Biochemist: The target is a SnoaL-like domain-containing protein from Pseudomonadota: MPDTETSTAAEPDYDRLLRANLDRVFNERDAGKRAAALDELFVDEPVMYEPNDVVRGRAAIADVAGKLLEQFGPTFRFSPAGVAVGHHGLGTLRWEAGPDGGPVAVTGTDVAEMVGGRIARLWVLLNPPST

The starting binder is a nanobody: EVQLVESGGGLVQPGGSLTLSCAASGFTVSNAYMAWYRQAPGKKRELVAGIFTGDYTYYMDSVKGRFTISRDNAKNSVYLQMNSLRAEDTAVYYCAALDLSSSSLKLYWGQGTLVTVSS

Where do they meet?

Structural biologist: On a largely nonpolar, proline-rich surface. Numbering sequentially along each chain, without an antibody scheme, the binder's CDR1 Tyr33 and framework Tyr37 hydrogen-bond to the backbone of target Gln71. In CDR2, Phe52 and Tyr56 lie against target Pro99, while CDR3 reaches target Asn52, Gln71, Phe72 and Leu126. These structures and all effects on binding are computational predictions, not measurements.

Biochemist: What does serine 103 to leucine do in the binder's CDR3?

Structural biologist: It is expected to enhance affinity greatly, and this design becomes the baseline. The serine only grazes target Pro51, Leu126 and Pro128, whereas leucine packs against the latter two, probably covering more of that nonpolar patch. Elsewhere, binder Ser101 gains contact with target Pro129, and binder Phe52 leaves target Phe72.

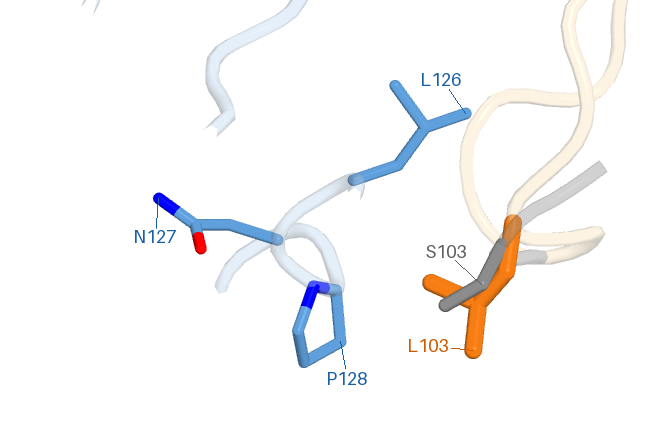
Serine 103 to leucine, with the old side chain gray, the new one orange, and target Leu126, Asn127 and Pro128 blue. These views use one predicted model apiece and draw its polar contacts as dashes; the discussion ignores those that don't recur across predictions.

Biochemist: And leucine 105 to tyrosine, in the same loop?

Structural biologist: Computed binding goes down sharply. Leucine rests on target Leu68 and Leu126. Tyrosine keeps Leu68 but gives up Leu126, reaching target Val64 and hydrogen-bonding to Glu50. Those additions apparently cannot replace the fit of an aliphatic side chain between two leucines.

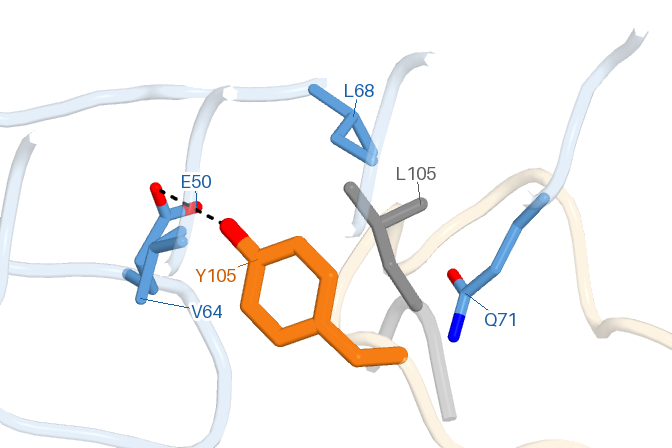
Leucine 105 to tyrosine near target Glu50, Val64 and Leu68, with the old binder overlaid on the new pose.

Biochemist: What about phenylalanine 52 to valine in CDR2?

Structural biologist: That is predicted to impair binding severely. The ring contacts target Phe76, Pro99 and Ala105, while valine meets Pro103 and Ala105. Neighboring contacts rearrange, and binder Tyr33 loses its hydrogen bond to target Gln71. In this setting, the ring's packing seems to go without adequate replacement.

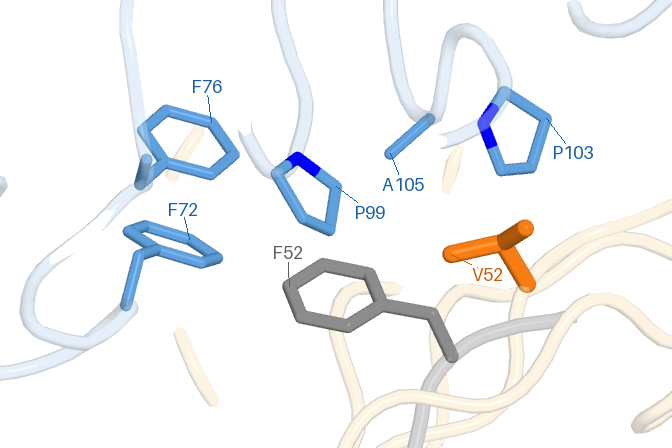
Phenylalanine 52 to valine among target Phe76, Pro99, Pro103 and Ala105.

Biochemist: How does leucine 105 to proline fare?

Structural biologist: It is expected to reduce affinity greatly. The binder cannot be placed reliably, so I cannot say what replaces leucine's contacts with target Leu68 and Leu126. Proline has less reach and restricts the backbone, and either could disturb CDR3.

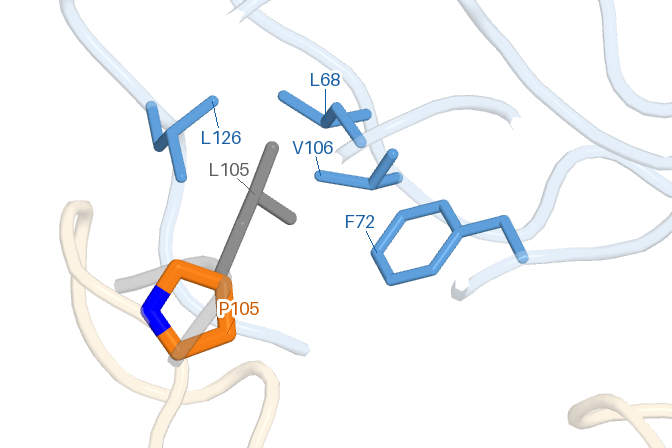
Leucine 105 to proline, with target Leu68, Phe72, Val106 and Leu126.

Biochemist: Next door, what happens with serine 104 to lysine?

Structural biologist: Computed binding goes down. Serine hydrogen-bonds to target Asn52, while lysine merely lies against it. Binder Ser101 also loses target Pro129, and binder Leu105 loses target Leu68, suggesting that the long, charged side chain unsettles the loop.

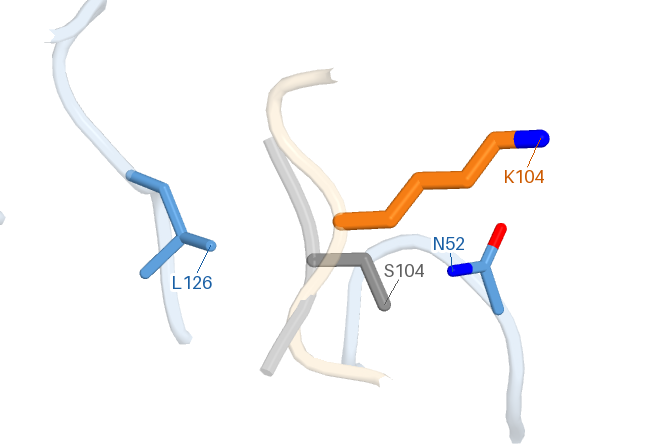
Serine 104 to lysine beside target Asn52 and Leu126.

Biochemist: Suppose a design combines tyrosine 33 to phenylalanine with serine 102 to threonine.

Structural biologist: Predicted binding is about the same, so the baseline stays. Phe33 retains contact with target Phe72 but lacks the hydroxyl that bonds to the Gln71 backbone. Neither serine nor threonine at CDR3 position 102 touches the target consistently, and binder Ser101 loses target Pro129. The hydrogen bond looks dispensable, at least in this pairing.

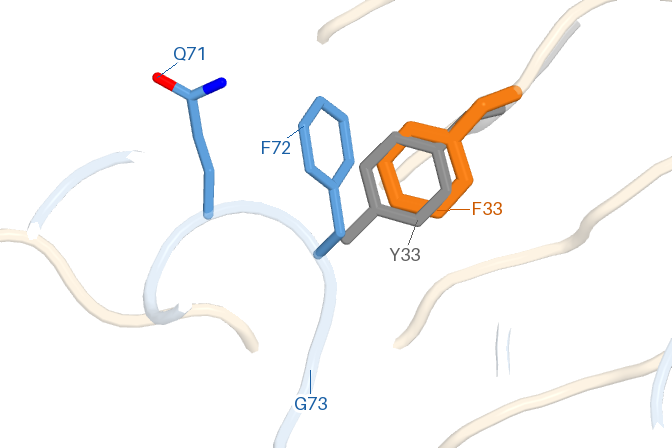
Tyrosine 33 to phenylalanine near target Gln71, Phe72 and Gly73.

Biochemist: And tyrosine 33 to phenylalanine with phenylalanine 52 to serine?

Structural biologist: Computed binding goes up substantially, and both mutations join Leu103 in the baseline. The binder shifts on the target. Residue 33 moves from target Gln71 and Phe72 onto Pro99 and Ala105, which the old Phe52 ring covered, while Ser52 meets target Pro103. Binder Tyr37 switches its hydrogen bond from the backbone of target Gln71 to that of Phe72, and packs there too.

A small residue at 52 may make room for Phe33 on this nonpolar patch, but no design has the serine mutation alone, so the credit belongs to the pair.

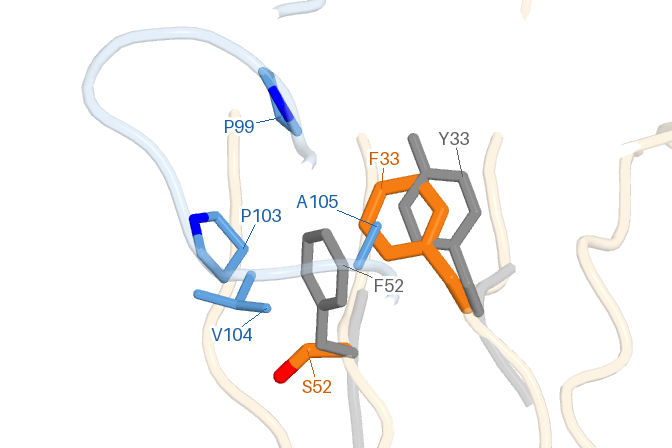
Tyrosine 33 to phenylalanine and phenylalanine 52 to serine near target Pro99, Pro103 and Ala105, with the old binder overlaid on the new pose.

Biochemist: What about tyrosine 58 to phenylalanine in CDR2, plus serine 101 to aspartate in CDR3?

Structural biologist: Together they are predicted to impair binding strongly. Either ring at 58 contacts target Pro99, Gly102 and Pro103, while aspartate nearly loses serine's contact with target Pro129. This design alone cannot separate the cost of removing a hydroxyl from that of adding a charge.

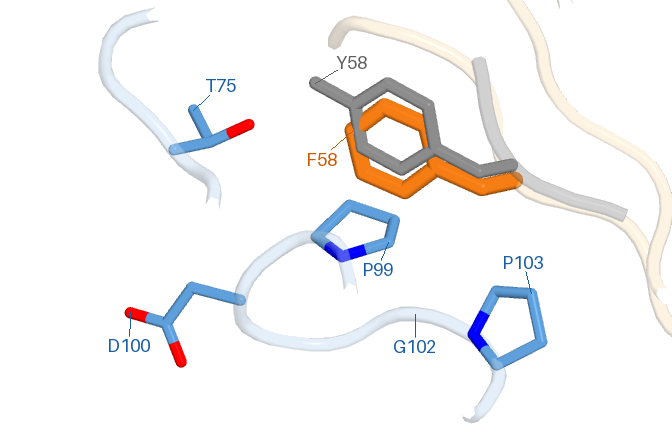
Tyrosine 58 to phenylalanine beside target Pro99, Gly102 and Pro103.

Biochemist: Within CDR3, how about serine 104 to aspartate with lysine 106 to glycine?

Structural biologist: The pair is expected to reduce affinity greatly. In the baseline, Ser104 only brushes target Asn52 and Leu126, as Lys106 does target Gln71. The variant has no dependable docked arrangement, so contacts offer little explanation. A more negative or more flexible loop could be responsible.

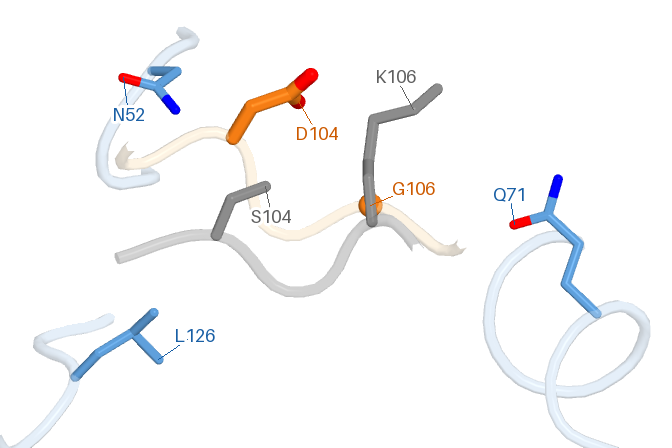
Serine 104 to aspartate and lysine 106 to glycine, with target Asn52, Gln71 and Leu126.

Biochemist: What comes of leucine 103 to phenylalanine?

Structural biologist: Computed binding is essentially unchanged, and leucine stays. The ring keeps target Leu126 and Pro128 and adds Pro51. The patch seems to accept either hydrophobic side chain, with no evident reward for extra bulk.

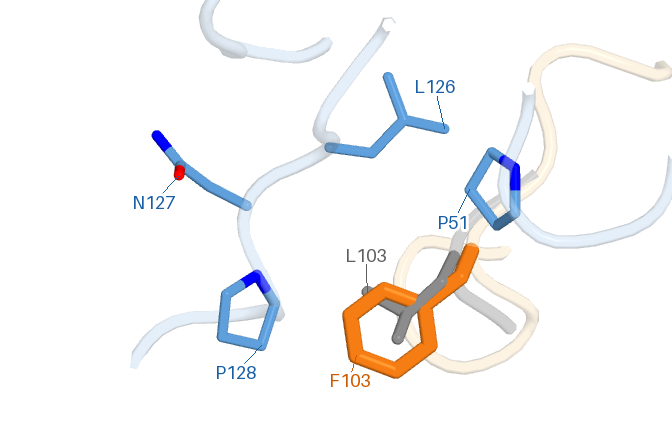
Leucine 103 to phenylalanine among target Pro51, Leu126 and Pro128.

Biochemist: And tyrosine 58 to phenylalanine by itself?

Structural biologist: Computed binding falls steeply, so this mutation is costly even without aspartate at 101. The ring still meets target Pro99, Gly102 and Pro103. The hydroxyl appears to matter, but it has no evident hydrogen bond to the target, and the contacts do not explain the loss.

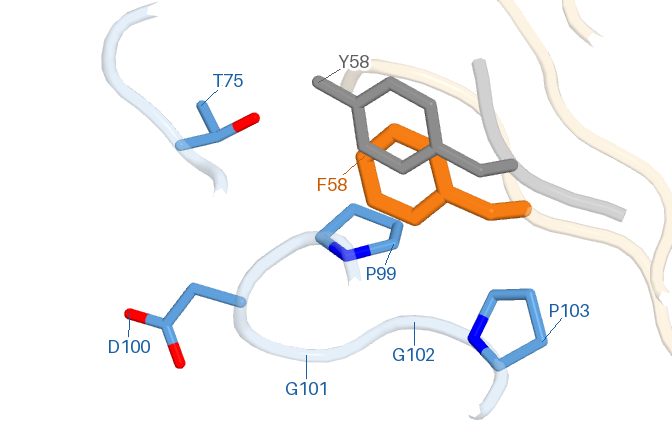
Tyrosine 58 to phenylalanine near target Thr75 and the stretch from Pro99 to Pro103.

Biochemist: What does leucine 107 to threonine do in CDR3?

Structural biologist: It is predicted to impair binding severely. Leucine lies against target Gln71 and Phe72 and makes a backbone hydrogen bond to Gln71. With threonine, the binder's placement is uncertain. A shorter, polar side chain plausibly supports this part of the interface poorly.

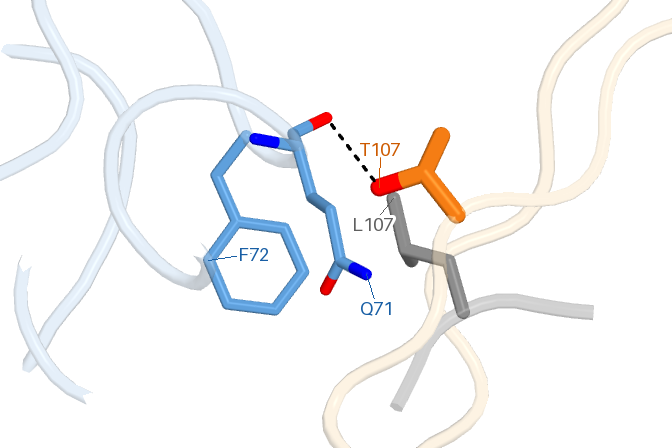
Leucine 107 to threonine, with target Gln71 and Phe72.

Biochemist: Back in CDR2, what about tyrosine 56 to glycine?

Structural biologist: This is expected to enhance affinity, and Gly56 enters the baseline. Tyrosine rests on target Pro103, which glycine hardly reaches, and binder Tyr58 loses that proline too. Lost contacts do not explain a gain, though glycine might let the loop adopt a more comfortable shape.

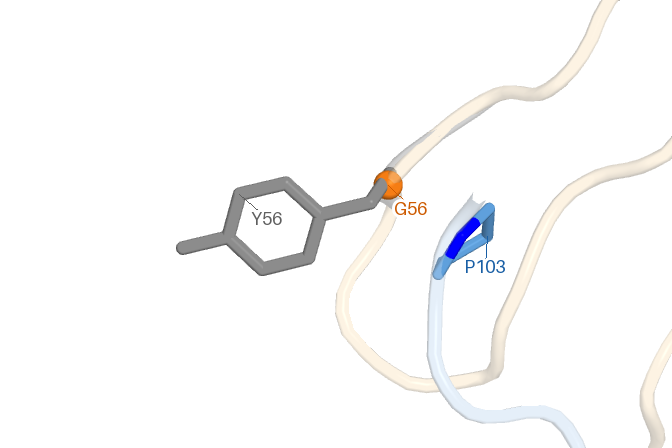
Tyrosine 56 to glycine beside target Pro103.

Biochemist: How does leucine 103 to threonine compare?

Structural biologist: Computed binding goes down. Threonine touches target Pro51 instead of Leu126 and Pro128, and binder Ser101 loses target Pro129. Taken with serine, leucine and phenylalanine, this suggests that position 103 needs enough nonpolar reach to cover the patch.

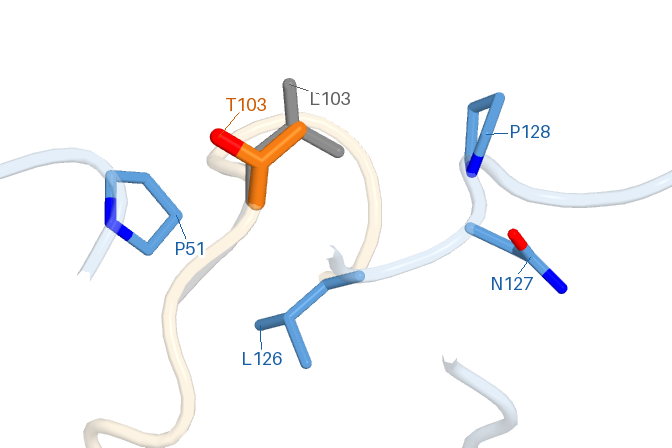
Leucine 103 to threonine near target Pro51, Leu126 and Pro128.

Biochemist: And serine 52 to methionine?

Structural biologist: A large drop in affinity is predicted. Methionine keeps serine's contact with target Pro103 and adds Pro99 and Ala105, but binder Phe33 loses Pro99, and binder Leu103 loses target Leu126. The longer side chain probably competes with Phe33 for the same surface.

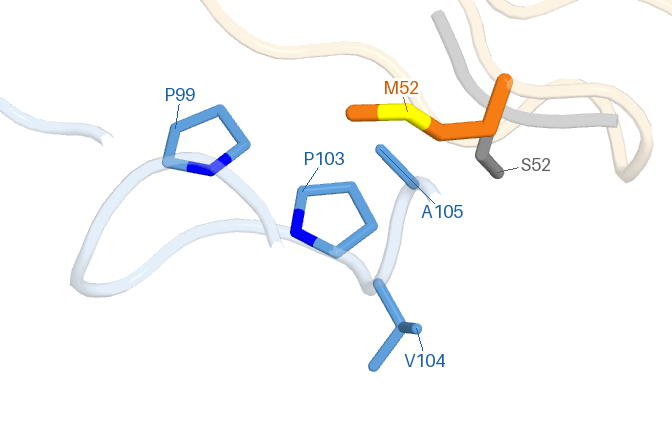
Serine 52 to methionine among target Pro99, Pro103, Val104 and Ala105.

Biochemist: What happens with leucine 107 to serine?

Structural biologist: It is expected to reduce affinity sharply. Serine still hydrogen-bonds to target Gln71 and touches Phe72, but leucine's packing against Gln71 disappears, as does binder Leu105's backbone bond to it. Binder Leu103 loses target Leu126, and target Pro129 exchanges binder Ser101 for Thr53. Alongside the threonine result, this suggests that leucine's nonpolar bulk helps seat CDR3.

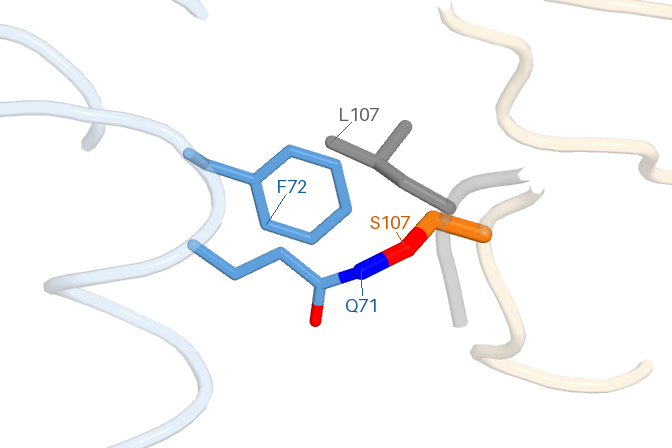
Leucine 107 to serine beside target Gln71 and Phe72.

Biochemist: What about tyrosine 58 to phenylalanine with leucine 100 to phenylalanine?

Structural biologist: Computed binding goes down steeply. Phe58 keeps target Pro99 and Gly102 and adds Thr75, while Phe100 in CDR3 keeps target Val106 and Pro129 and adds Ala105. However, binder Asn31 and Ser101 lose Pro129, and binder Leu103 loses target Pro128. Since the mutation at 58 is costly alone on an earlier baseline, the effect of Phe100 remains unclear.

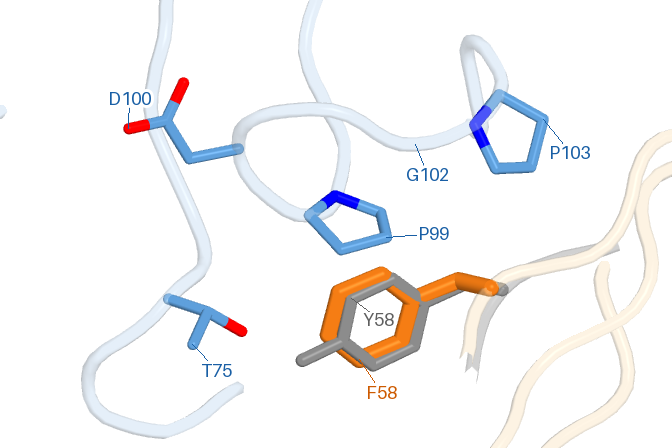
Tyrosine 58 to phenylalanine with target Thr75, Pro99 and Gly102.

Biochemist: Which design is best overall?

Structural biologist: The one combining tyrosine 33 to phenylalanine, phenylalanine 52 to serine, tyrosine 56 to glycine and serine 103 to leucine. It is predicted to bind far better than the starting nanobody, with a confidently modelled interface.

Its sequence is: EVQLVESGGGLVQPGGSLTLSCAASGFTVSNAFMAWYRQAPGKKRELVAGISTGDGTYYMDSVKGRFTISRDNAKNSVYLQMNSLRAEDTAVYYCAALDLSSLSLKLYWGQGTLVTVSS

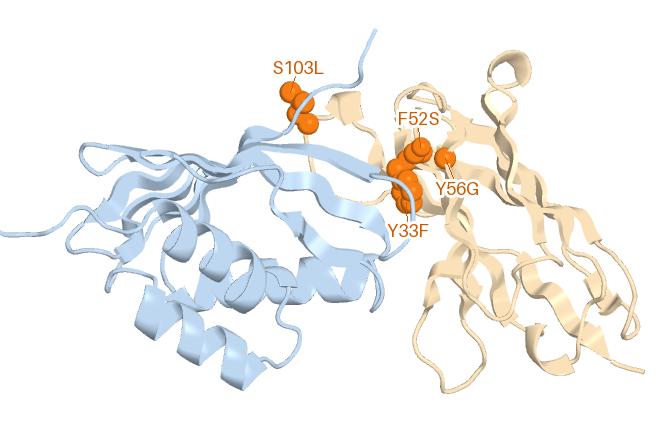
The whole final complex, with the target pale blue, the binder pale orange and side chains that differ from the start as orange spheres.

Biochemist: So what does this target want from a binder?

Structural biologist: The predictions favor a leucine-rich CDR3 spread across its nonpolar surface. Binder Leu105 sits among target Leu68, Phe78, Val106 and Leu126, binder Leu107 covers target Gln71 and Phe72, and both make backbone hydrogen bonds to Gln71. Binder position 103 suits leucine or phenylalanine against target Leu126 and Pro128. Binder Tyr37, Leu98 and Leu100 extend the interface over target Phe72, Val106 and Pro129, though none is varied alone.

Around target Pro99, the predictions favor binder Phe33 paired with a small Ser52, glycine over tyrosine at 56, and tyrosine with its hydroxyl at 58.

They disfavor small polar residues at binder positions 103 and 107, tyrosine or proline at 105, lysine at 104, and Asp104 combined with Gly106. At 52, the choice seems tied to its neighbor: valine beside Tyr33 and methionine beside Phe33 are both predicted to impair binding severely.